The target is a Panacea domain-containing protein from the Terrabacteria group.

Target sequence (residues written without a prefix): MHSVLNVARYVVEHCPDLTAMKLEKLVYYCQSWALVWDGKPLFKEDFEAWANGPVCPALYKTHIHQFSISNDFLKDYQGDFDEDELETMNAVIKFYGNKNAIYLSELTHKERPWKETRGDLPLGSRSNKVIPELLMQDYYGGL

Starting antibody Fv (heavy chain H:, light chain L:, each numbered sequentially): VH: DVQLQESGPSLVKPSQTLSLTCSVTGDSITSFLGSWIRKFPGNRLEYMGYVDFFENTAYNPSLKSRISITRDTSKNQYYLDLNSVTTEDTATYYCANKSKRYWGQGTLVTVSA VL: DIVLTQSPATLSVTPGNSVSLSCRASQSIGDNLHWYQQKSHESPRLLIKYADTLESGIPSRFRGRGRGTRFRLSINSVETEDFGMYFCQQRRSGPATFGGGTKLEIK

A model of the two together, with the target as the first chain:
Amino acid sequence: MHSVLNVARYVVEHCPDLTAMKLEKLVYYCQSWALVWDGKPLFKEDFEAWANGPVCPALYKTHIHQFSISNDFLKDYQGDFDEDELETMNAVIKFYGNKNAIYLSELTHKERPWKETRGDLPLGSRSNKVIPELLMQDYYGGL
Amino acid sequence: DVQLQESGPSLVKPSQTLSLTCSVTGDSITSFLGSWIRKFPGNRLEYMGYVDFFENTAYNPSLKSRISITRDTSKNQYYLDLNSVTTEDTATYYCANKSKRYWGQGTLVTVSA
Amino acid sequence: DIVLTQSPATLSVTPGNSVSLSCRASQSIGDNLHWYQQKSHESPRLLIKYADTLESGIPSRFRGRGRGTRFRLSINSVETEDFGMYFCQQRRSGPATFGGGTKLEIK
């Protein structure tokens, strides 16, 4: 079991020109597809259904007040990933990594894990409700 | 109940392309990571590669120049093409999903002149 | 490539007795070791994932243990349905590789 910071570091190493918002979304999709393809999460930290899409508070604390993510961000958080985990993260980065942060935020707003966790909350309102891993696994596994 | 079934020729001549189909019933392959494995005479298993939901592929380096794995979600099928076969490619071929919970029954392909 | 060596190659057992099968990796693979059963004329079936985690629907008489380079699959009180081939697999480092198998047969 890794830390969310290990996965975030991997994303930083393999995806250029990251914003903090894009980093959060890419890490969210890494966790989601690990649940689907590998049958286990990459890390234990939770995602919450924030106004602009899923955010991991443990990761958020490391980039608060930053817009752009530098190449050395979290440089001490190298993960020791197995082949299945690397394949999952690489596939996510290849597909989602060419999308900008606004596109990814809007995509998560259309998907059940964020939408159902928000429930009937007003658009743009604050929320710290946790997105259930079972909901992520069920939704993305059923695409 | 998810089922995978391999189909294709049982005999292929050397230098030809081996082409197999994996048909999936009981679930959509949209989110599957579909893989191919083969079992040689003598019970040695070899992982060949996969194609995922996004059509990314990863292949065993020993096969990289000869192998192609593709899919068609409208037919709920995966495909294996192995080019330039030799008698050493004689094996039982299986399709499976990445978690390896679901395997096909396997199809024996003999490569012989 | 990571080589997985399974021993013994064949294991003869009377139903009701317990057995243990070995898988050794040529380098550390952590807990990334998975066990499969293949009965005659059937496809392989996943038994144990990540060294010690029982797959859903697999009887509790199957147990996995190990870490690093040494792994074991134990079957407590072998039943007649358990005879067949057993393979270990690693997915720690690409390409994924399988062991040569252990045949479990009736004594």

All structures and outcomes here are computed rather than measured, with each effect judged by comparing predicted interfaces.

What happens when H:F54L and L:R92P are made together? In the starting design, the first parent, H:F54 sits against the target's W33, W37, F95 and Y96. L:R92 forms a salt bridge with D80, rests on D82 and hydrogen-bonds to the backbones of F81 and E83.

Predicted binding is greatly reduced, and both changes are dropped. The candidate cannot be placed reliably on the target. Leucine may fill the aromatic patch poorly, and proline has neither a positive charge nor a backbone NH, but their effects cannot be separated here.

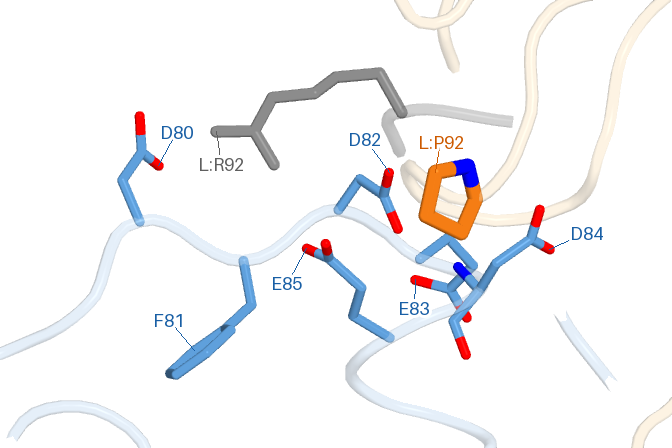
L:R92P is overlaid on the parent's pose near target residues D80 to E85, with the old side chain gray, the new one orange and the target's residues blue. These views use one predicted model apiece and draw its polar contacts as dashes; the text goes by what most predictions agree on, which may be fewer bonds.

How does H:L33F fare? The parent's leucine, in CDR-H1, lies against W37.

This is a predicted gain, and the candidate becomes the parent. Phenylalanine keeps the W37 contact and also reaches E87. The broader ring probably covers this surface better, enough to offset the contacts that H:T30 loses with L143 and H:S31 with G141.

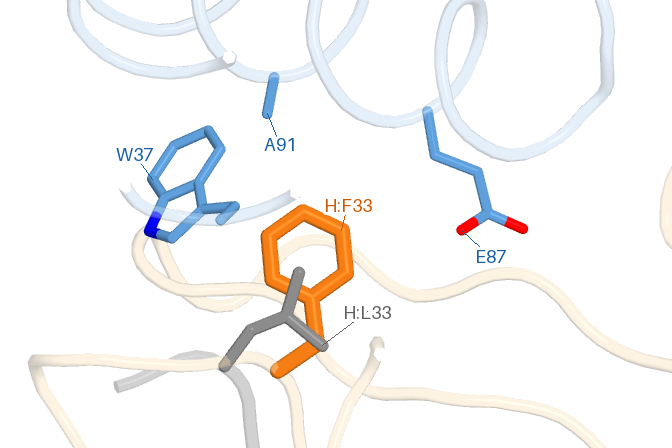
H:L33F is shown with target residues W37, E87 and A91.

What does a negative charge do in H:N56D? This CDR-H2 asparagine rests against K94.

Predicted binding is essentially unchanged, so the parent stays. Aspartate forms a salt bridge with K94, and H:S31 and L:K49 pick up contacts, while H:F33 loses E87. These shifts may cancel, or the charge pair may only repay the cost of shedding water.

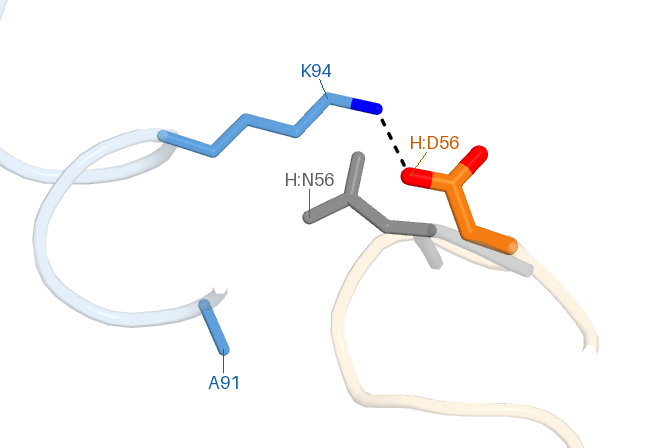
H:N56D is shown with target residues A91 and K94.

And the opposite charge, H:N56R? It replaces the same asparagine beside K94.

The result is a predicted loss, and asparagine remains. Arginine still touches K94, and H:F33 again loses E87. Since that contact also vanished with aspartate at no net cost, repulsion from the lysine is the likelier cause.

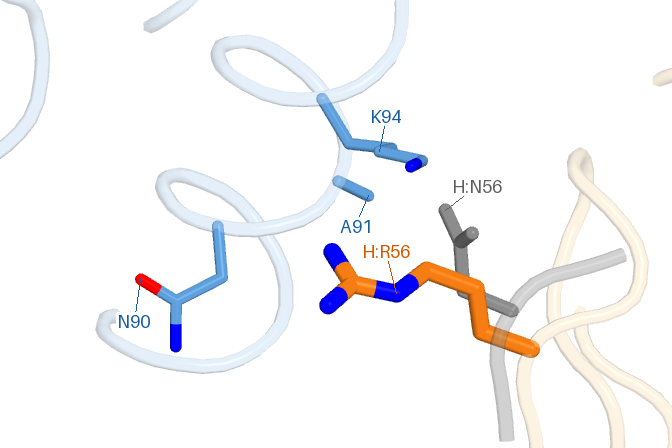
H:N56R is shown with target residues N90, A91 and K94.

What follows from pairing L:R91E with L:R92I? These CDR-L3 arginines form salt bridges with D84 and D80, respectively, and both make backbone hydrogen bonds with E83.

A large predicted loss follows, so both arginines stay. No dependable binding arrangement emerges. Removing two positive charges and adding a negative one probably suits this acidic stretch badly, though neither change can be blamed individually.

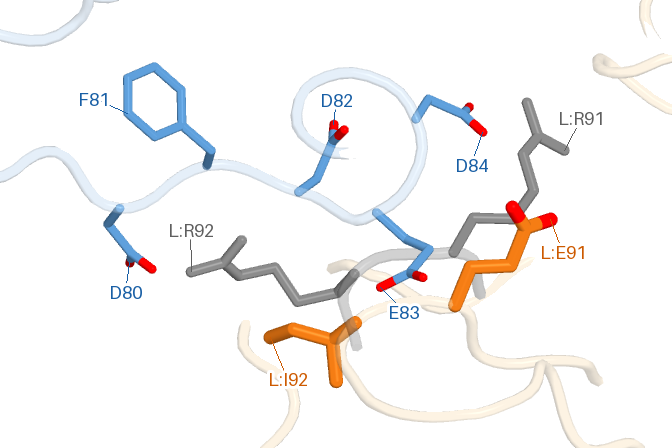
L:R91E and L:R92I are shown with target residues D80 to D84.

Does H:D52T make a difference? The aspartate, in CDR-H2, only grazes A91.

Predicted binding is improved, and the change is carried forward. Threonine also just brushes A91, but H:F54 gains contact with W33, while H:T30 meets L143 and hydrogen-bonds to W37 through its backbone. The benefit may be indirect, with an uncharged residue letting nearby loops settle against the aromatic patch.

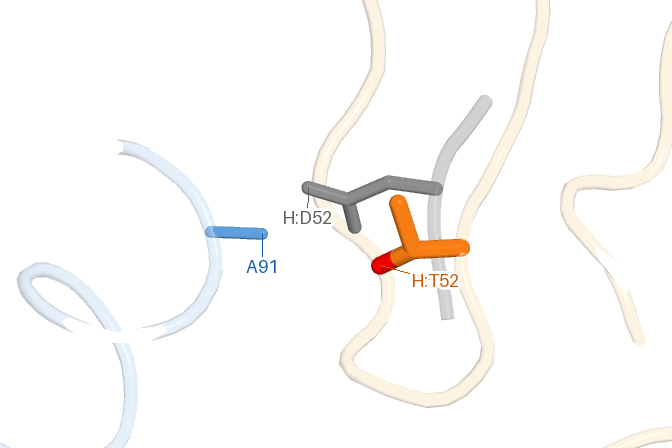
H:D52T is shown with target residue A91.

How do H:D27S and H:Y50K act together? H:D27 lies at the fringe near G141, while H:Y50 leans on E87.

They reduce predicted binding, and neither is kept. Serine remains peripheral and lysine forms a salt bridge with E87, but H:F54 loses W33 and Y96, and H:N56 loses A91. A new charge pair apparently cannot make up for looser CDR-H2 packing, whichever change causes it.

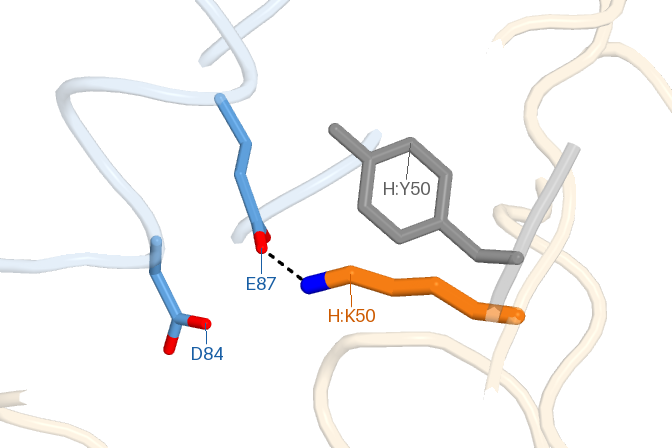
H:Y50K is shown with target residues D84 and E87.

What is the effect of H:F32L? This CDR-H1 phenylalanine makes only glancing contact with W37.

Predicted binding holds about level, and the parent is retained. Leucine is just as marginal to the interface, although H:T52 now touches W37. The ring at this position seems to contribute little.

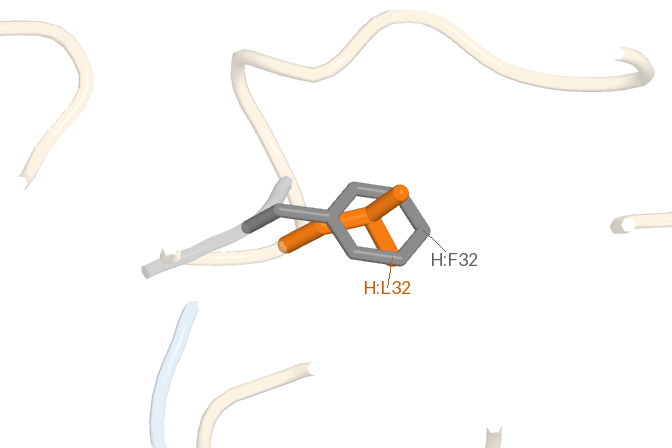
H:F32L is shown with no target residue near enough to draw.

What about L:N32H? The asparagine, in CDR-L1, hydrogen-bonds to D82.

There is no clear predicted gain or loss, so asparagine stays. Histidine preserves the hydrogen bond and adds some packing against D82, suggesting that either polar side chain can do this job.

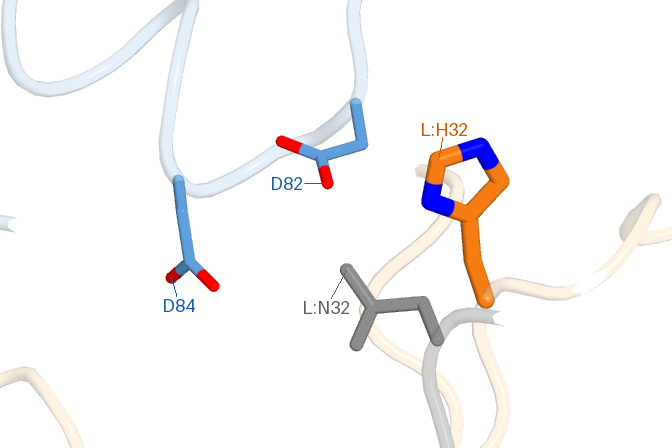
L:N32H is shown with target residues D82 and D84.

How does the interface respond to H:F54I? The parent's phenylalanine nestles among W33, W37, F95 and Y96.

Predicted binding is sharply reduced, and the change is rejected. The candidate has no trustworthy placement from which to read contacts. Isoleucine is hydrophobic too, so the ring's size and flat shape probably matter. The earlier candidate carrying leucine here fits that reading, and this time the position is isolated.

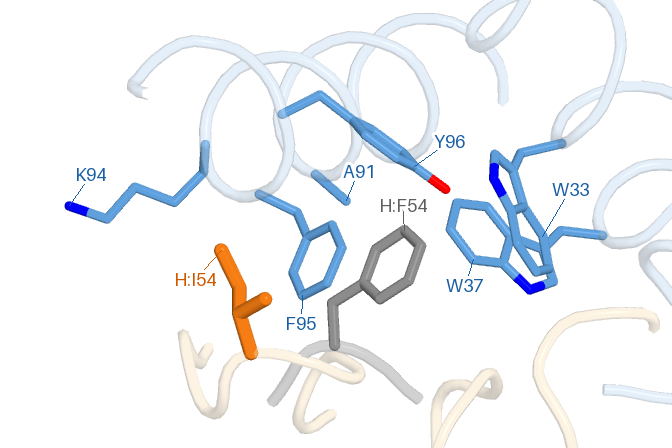
H:F54I is shown with target residues including W33, W37, F95 and Y96.

What does removing a side chain do in L:R92G? The arginine pairs with D80, lies against D82 and bonds to the backbones of F81 and E83.

It brings a predicted loss, and the parent keeps its arginine. Glycine retains only the backbone hydrogen bond with E83. The side chain's hold on the acidic loop therefore appears useful, though glycine's flexibility could also cost something.

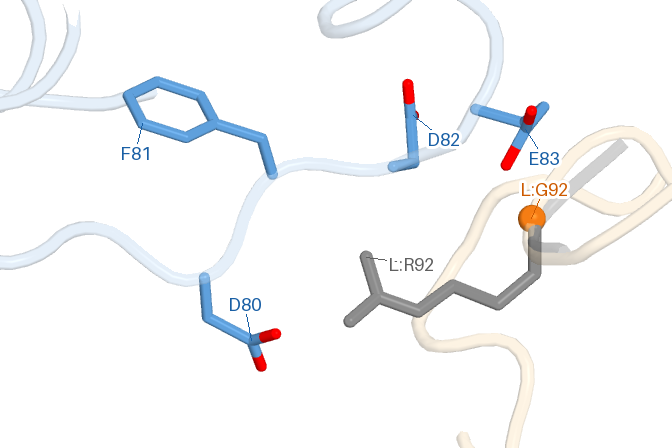
L:R92G is shown with target residues D80 to E83.

What if H:N56D is combined with H:T57A? In the current parent, H:N56 touches A91 and K94, while H:T57 has no consistent target contact.

The pair improves predicted binding and passes into the parent. Aspartate keeps both contacts and adds a salt bridge with K94, while alanine stays off the target. H:K98 and L:R91 also gain salt bridges with E87. Because H:N56D alone was neutral in an earlier parent, the gain could depend on H:T57A, on the intervening H:D52T, or on their combination.

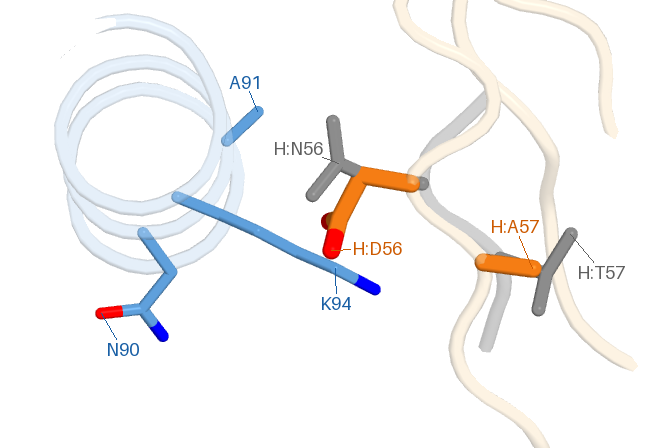
H:N56D and H:T57A are shown with target residues N90, A91 and K94.

What comes of adding a side chain with L:G30R? This CDR-L1 glycine makes no lasting contact with the target.

Predicted binding is about unchanged, and the parent stands. Arginine forms a salt bridge with D80 and hydrogen-bonds to its backbone, while L:R92 loses its packing on D82. Since L:R92 already pairs with D80, a second partner may add little.

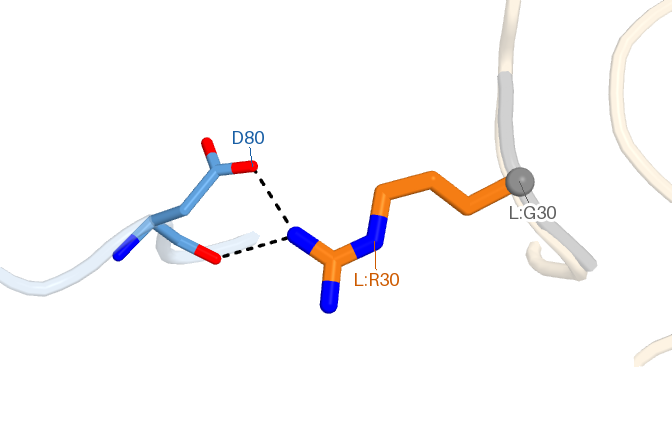
L:G30R is shown with target residue D80.

How does a candidate with H:E55G, H:A58G, H:S99T and L:G30R compare? None of the replaced residues, spread over CDR-H2, CDR-H3 and CDR-L1, steadily touches the target.

Predicted binding is improved, and all four changes are kept. H:T99 now rests on D38, and L:R30 engages D80 as before, while neither glycine makes a stable contact. H:D56 loses its packing on K94 but keeps the salt bridge, and H:K98 and L:R91 lose their bridges to E87. L:G30R alone was neutral, so the threonine contact or extra freedom in CDR-H2 may contribute, but the contacts do not settle the cause.

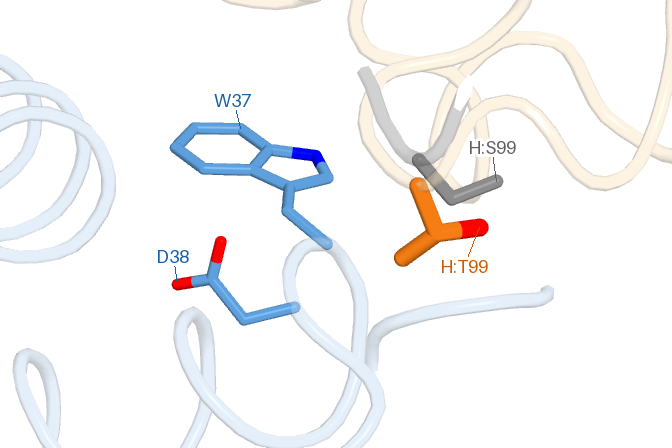
H:S99T is shown with target residues W37 and D38.

This last candidate is the best overall, with a large predicted gain over the start. It carries H:L33F, H:D52T, H:E55G, H:N56D, H:T57A, H:A58G, H:S99T and L:G30R.

Final sequence: VH: DVQLQESGPSLVKPSQTLSLTCSVTGDSITSFFGSWIRKFPGNRLEYMGYVTFFGDAGYNPSLKSRISITRDTSKNQYYLDLNSVTTEDTATYYCANKTKRYWGQGTLVTVSA VL: DIVLTQSPATLSVTPGNSVSLSCRASQSIRDNLHWYQQKSHESPRLLIKYADTLESGIPSRFRGRGRGTRFRLSINSVETEDFGMYFCQQRRSGPATFGGGTKLEIK

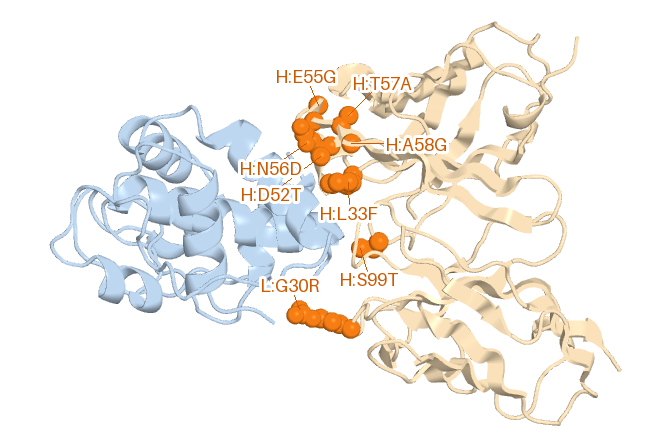
The whole final complex shows the target in pale blue, the binder in pale orange and the side chains that differ from the start as orange spheres.

The predictions favor a binder that meets the target's aromatic patch with rings and its acidic stretch with positive charges. On the heavy chain, that means phenylalanine at H:54 against W33, W37, F95 and Y96, another at H:33 spanning W37 and E87, and neutral threonine rather than aspartate at H:52. Facing K94, H:56 accepts aspartate or asparagine. H:K98 contacts W37, D38, D84 and T88, though it is never varied.

On the light chain, the predictions favor arginines at L:91 and L:92 along D80 to D84, with a hydrogen-bonding side chain at L:32 for D82. They argue against stripping those arginines, replacing the H:54 ring with a branched aliphatic side chain, or placing a positive charge beside K94. An added salt bridge does not by itself ensure a predicted gain, so each is best judged together with the packing around it.